The target was an ASCH domain-containing protein from Sphingomonadaceae, or possibly one domain of it. Its site was a mostly helical surface with adjoining loops, where hydrophobic side chains lay among charged ones. All structures and binding effects described here were computational predictions, with no experimental measurement behind them.

Target sequence: MRAISLWQPWASAIPLGHKSIETRHWATPYRGELAIHAAKRFAREEREFAQIERALGRMPARLPLGAIVAVVDLIDVRTSDDLLAEGIGPIEKLYGNYGPGRFGWVLANVRPLREPVGCVGRQGFWTLPDVVVAAVRESIAT

Starting binder, 68 residues: MLSKKQQKIKDAIIKFLKENGLEELVENFEKNFGKIKISFKKSEIKKLGDMQSNLFKLYRMVYKELQK

The two are predicted to dock like this:
């Protein structure tokens, strides 16, 4: 199972239903299952954003760190220009960087984990260890 | 009662929400602002390629207003 790491609060925005496009400066031909990993990093700027989102009524007070929080399907990769031309809602635009030369990874079939699965994250596009995959599949099955 | 600094933070965030098509969120924000702890410090502010979301733009805008 492939994975990407996001900082909070962007990581939890996906299973909470606020974010369905992940913006990156690089594309991939990969389509299929994608684990969403919440990075262990949670610096002051990210904590301040999470508190603003809490005040907006969009985030819980506590967010998982260093853990898998959801499994999604990566169904398409679009340019930021094409996505903007199609009309990105203001809530989705809040959670992304749609600058020139960037890409939106279109996510579907969001399966939140009942319990976050602790895991050391990696940069870029990486693969879950088999033991973590088993724990993740158990967390979404029930 | 909000302090003068906290009122500036609140007003700057409300302005951002209205200017960016997020006015529907203002009512909840106003109800909940007193329940959160926001300081907006300059330390560790960096321009990161993947971190140029509207939330980071909001943070920078509020910080700039607080320096006036």

The binder began with I13, L17, L25 and F29 against the target's I52, A55 and L56. Its F16 and L22 lay against target L94, the loop around its S39 ran past target E48, and its fourth helix reached target W10 and F49. Each round mutated the running best, initially this design, and was compared with it. Mutated positions always belong to the binder.

Round 1 combined N to L at position 32 with S to E at position 39, and predicted affinity decreased sharply. N32 had hydrogen-bonded to the backbone of target A55, and S39 to target R44 and E48. Leucine has no polar side-chain group, and glutamate might repel target E48, but the variant could not be placed reliably and neither mutation could be singled out.

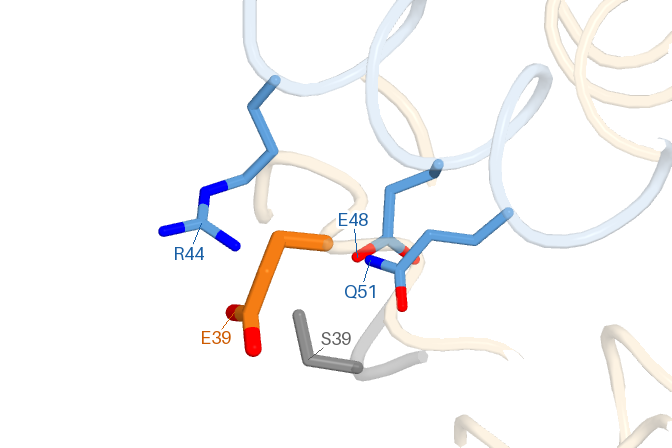
S to E at position 39, overlaid on the earlier pose near target R44, E48 and Q51, with the old side chain gray, the new one orange and target residues blue. In every panel, a dashed line is a polar contact in that particular model; a bond that most other predictions lack is treated as absent in the text.

In round 2, K to S at position 37 and F to K at position 40 brought a large decrease in predicted affinity. Both original residues had only grazed target E48, with F40 also near target I52. The new pose was uncertain, and such faint contacts did not explain the loss.

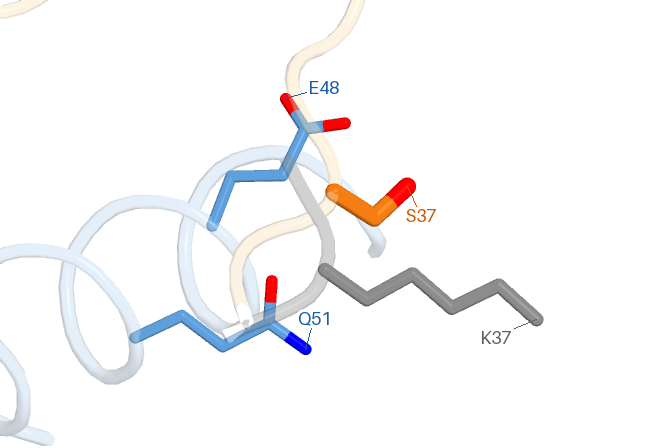
K to S at position 37, with target E48 and Q51.

Round 3, Q to N at position 67, left predicted affinity about unchanged. Neither amide, near the end of the fourth helix, made lasting contact with the target. Binder I38 gained contact with target E48, but the running best stood.

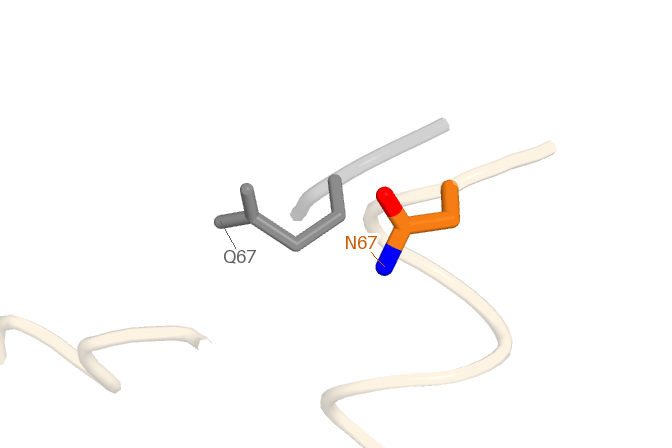
Q to N at position 67, with no target residue close enough to draw.

Round 4 paired N to Y at position 28 with S to I at position 53, and predicted affinity fell steeply. N28 had brushed target A55 and L56, while S53 lay near target W10, L94, G96 and N97. Either bulkier replacement may have crowded the interface, though no dependable pose showed this.

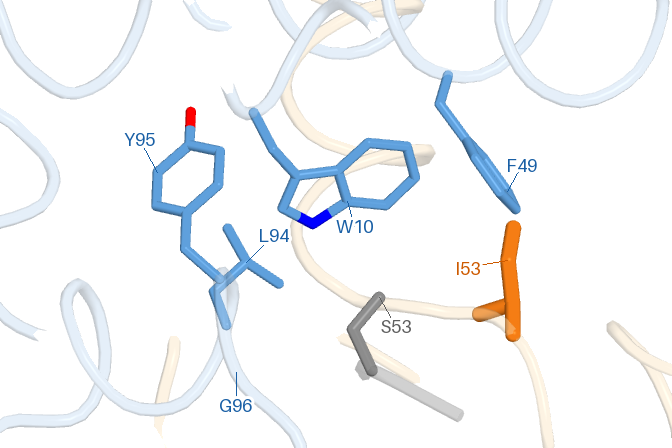
S to I at position 53, overlaid on the earlier pose among target W10, F49 and L94.

With I to V at position 38 in round 5, predicted affinity held roughly steady. The shorter loop residue leaned on target E48 instead of I52. Binder Q52 reached target W10, and binder E44 no longer sat close to the like-charged target E45. These shifts yielded no clear gain, and isoleucine stayed.

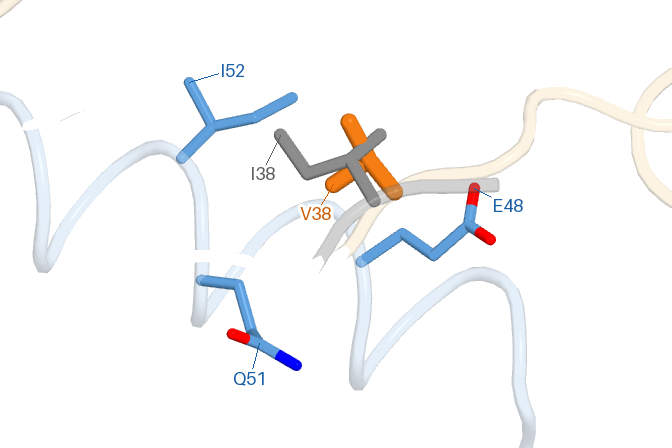
I to V at position 38, with target E48, Q51 and I52.

Round 6 tried N to D at position 32 and I to M at position 36; predicted affinity decreased. Aspartate resembles asparagine in shape but lacks its donor NH₂, which may have mattered at the backbone of target A55. I36 had rested on target Q51 and A55. With the pose unresolved, either mutation could have been responsible.

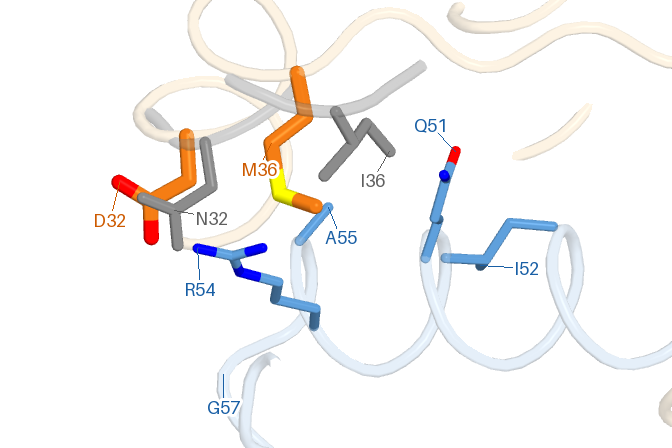
N to D at position 32 and I to M at position 36, near target Q51, R54 and A55.

In round 7, N to S at position 32 together with N to W at position 54 lowered predicted affinity. Both asparagines had hydrogen-bonded to the target backbone, at A55 and K93 respectively. Serine is shorter and tryptophan far larger, so either could have upset the fit, but the modelled placement was too uncertain to tell.

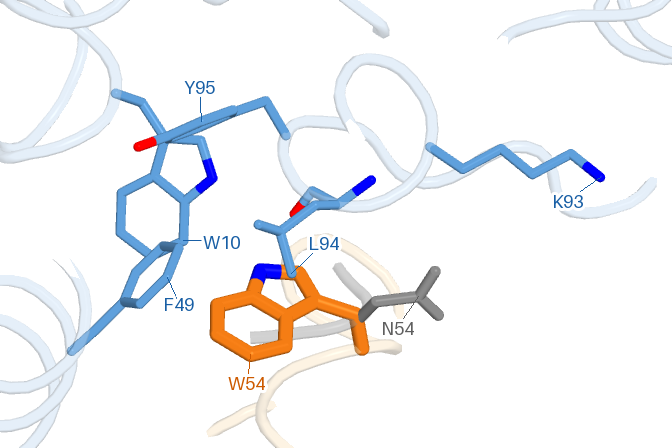
N to W at position 54, with target W10, K93 and L94.

Round 8 introduced L to Y at position 22 and S to W at position 39, and predicted affinity dropped. L22 had nestled against target P90, I91 and L94, and S39 had bonded to target R44 and E48. Large rings may have fitted poorly at one or both loop sites; no trustworthy pose emerged.

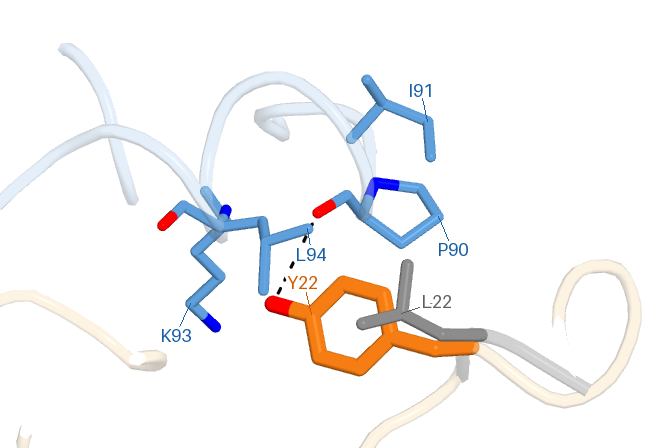
L to Y at position 22, with target P90, I91 and L94.

Round 9 made N to S at position 32 alone, and predicted affinity decreased. The pose was again unreliable, so this mutation could cause a loss without the tryptophan of round 7. Serine can donate a hydrogen bond, but was probably too short to meet target A55 as asparagine had.

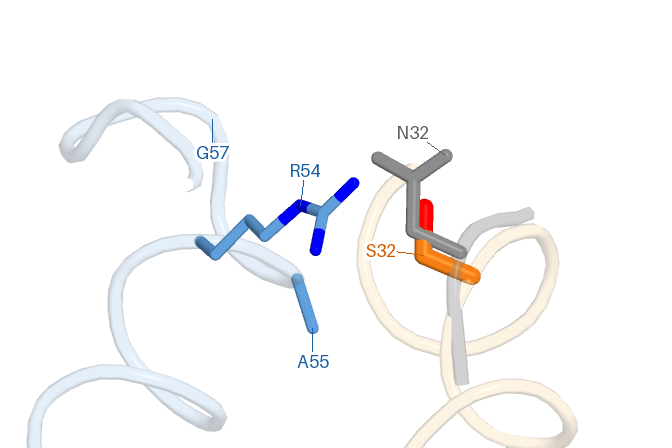
N to S at position 32, with target R54, A55 and G57.

In round 10, L to V at position 55 increased predicted affinity. Leucine had touched target W10, F49 and L94, and valine kept the two aromatic partners. Elsewhere, binder I38 met target E48, N54 settled against target K93, and Y59 hydrogen-bonded to the backbone of target F49. The smaller side chain may have let the fourth helix seat more closely. This design became the running best.

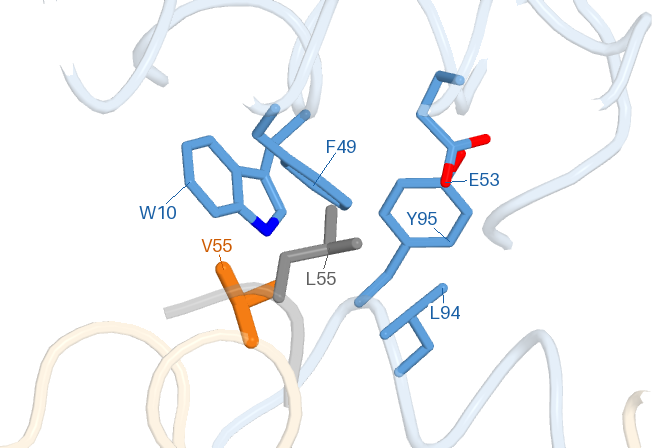
L to V at position 55, with target W10, F49 and L94.

Round 11, N to T at position 32, produced a large drop in predicted affinity and left the binder's placement in doubt. Like serine, threonine offers a hydroxyl on a short side chain. Every replacement tried here lacked asparagine's amide, suggesting that the bond to target A55 needed both its reach and its donor group.

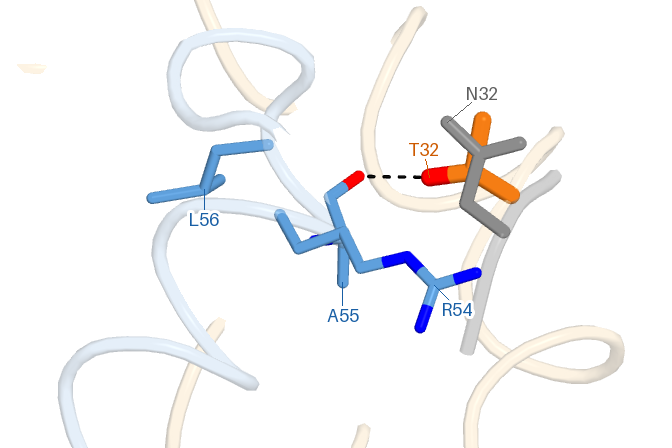
N to T at position 32, with target R54, A55 and L56.

After F to W at position 40 in round 12, predicted affinity decreased greatly. In the running best, the backbone of F40 hydrogen-bonded to target E48. Tryptophan lay against target I52 but lacked that bond, so the larger ring may have displaced the loop.

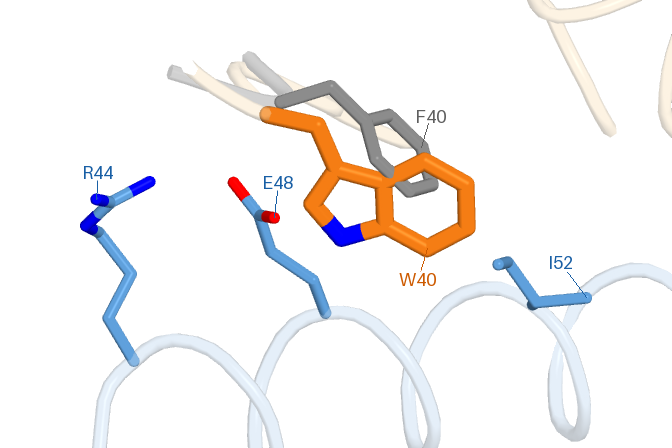
F to W at position 40, with target R44, E48 and I52.

Round 13 joined L to F at position 25 with M to S at position 51, and predicted affinity rose. Phenylalanine kept leucine's contacts with target L56 and R58 and extended to I91, while binder N28 gained contact with target L56. Serine gave up methionine's contact with target W10 and only skimmed N97. The ring's broader hydrophobic coverage was a plausible cause, although the mutations were not separated. Both were carried forward.

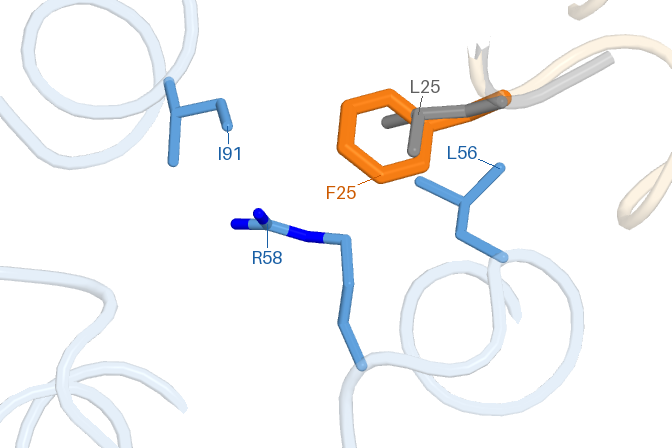
L to F at position 25, with target L56, R58 and I91.

In round 14, I to A at position 45 made little difference to predicted affinity. This isoleucine in the third helix had scarcely reached target E45, so trimming it removed little from the interface. The running best was retained.

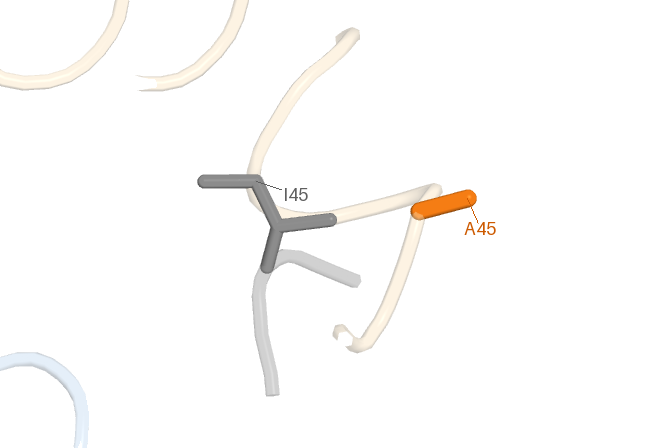
I to A at position 45, with the old binder overlaid on the new pose and no target residue close enough to draw.

Round 15 combined F to L at position 25 with L to K at position 48, and predicted affinity decreased substantially. Position 25 kept target L56 but lost R58 and I91. L48 had rested against target E45, whereas lysine made no lasting contact despite its opposite charge. Binder N28, S53 and Y59 also lost interactions, suggesting a wider loosening that could not be assigned to one mutation.

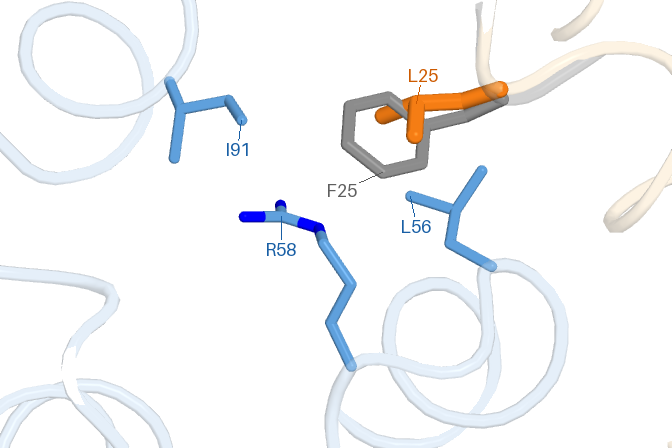
F to L at position 25, with target L56, R58 and I91.

Round 16 brought Q to H at position 52 and N to L at position 54, and predicted affinity increased. Glutamine had lightly touched target N97 and G99, whereas the histidine ring lay against G99 and P100. Leucine gave up the hydrogen bond to the backbone of target K93 but stayed against K93 and L94, whose aliphatic carbons suit a nonpolar partner. Either change may have helped, and the pair entered the running best.

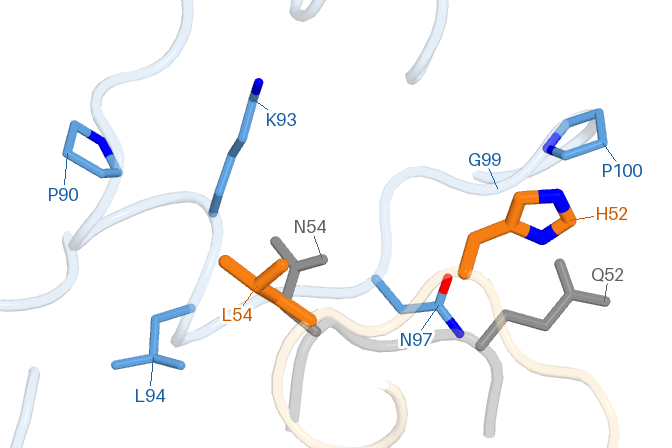
Q to H at position 52 and N to L at position 54, with target K93, L94, G99 and P100.

In round 17, L to E at position 22 with F to L at position 25 caused a steep fall in predicted affinity. L22 had covered target P90 and I91, and F25 had also reached I91. Adding a charge beside this hydrophobic patch while shrinking the neighbouring side chain may have undermined it, though the resulting pose was uncertain.

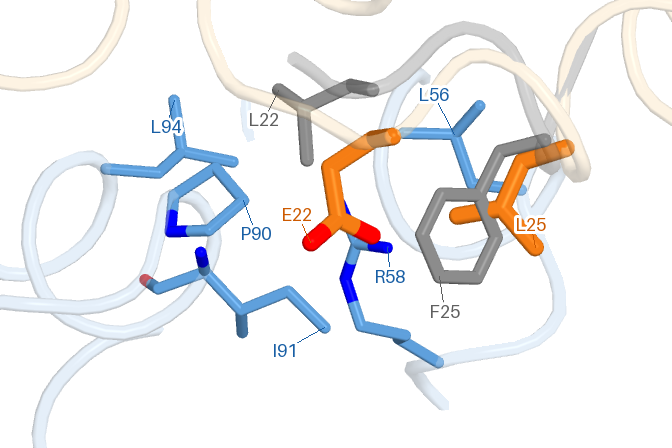
L to E at position 22 and F to L at position 25, overlaid on the earlier pose near target L56, P90 and I91.

Round 18 made S to T at position 51 and S to H at position 53; predicted affinity decreased sharply. S51 had no persistent target contact, while S53 sat against target N97. As in round 4, a larger residue at 53 accompanied an unreliable pose. That hinted at limited room, but both variants carried a second mutation.

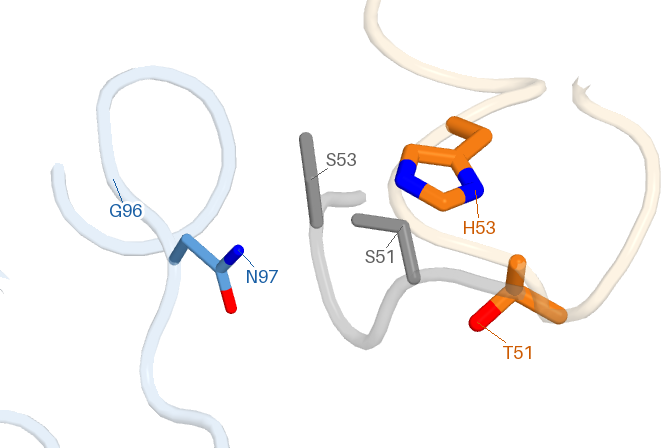
S to T at position 51 and S to H at position 53, overlaid on the earlier pose near target G96 and N97.

The overall best was the design from round 16, carrying F25, S51, H52, L54 and V55. Its predicted affinity was far higher than that of the starting binder, and its interface was modelled with confidence.

Final binder: MLSKKQQKIKDAIIKFLKENGLEEFVENFEKNFGKIKISFKKSEIKKLGDSHSLVFKLYRMVYKELQK

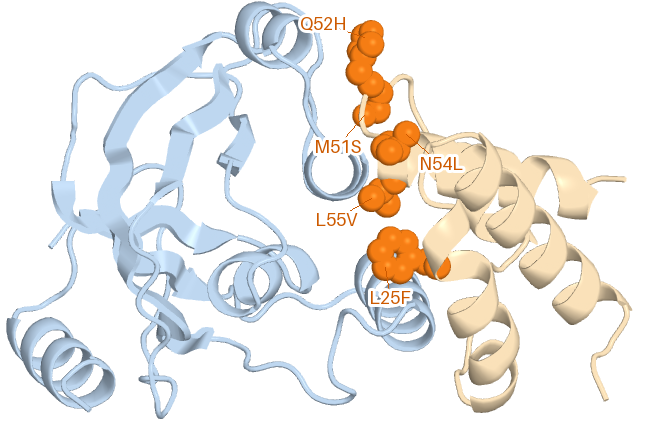
The whole final complex, with the target pale blue, the binder pale orange and side chains that differ from the start as orange spheres.

The predictions favored broad hydrophobic coverage of this target. Binder I13, L17, F25 and F29 covered target I52, A55 and L56, while F16, L22, F25 and L54 covered target P90, I91 and L94. Against target W10 and F49, a compact valine at 55 was preferred to leucine. Phenylalanine at 25, histidine at 52 facing target G99 and P100, and leucine at 54 were favored as members of paired mutations.

The favored polar contacts were asparagine at 32, bonded to the backbone of target A55, and a loop in which S39 and the F40 backbone bonded to target E48. The final model also joined binder E44 to target R44 by a salt bridge. The clearest things to avoid, by these predictions, were replacing N32 and enlarging F40 to tryptophan. Paired mutations also argued, less directly, against charge or extra bulk at 22 and 39, lysine at 48, and larger side chains at 53.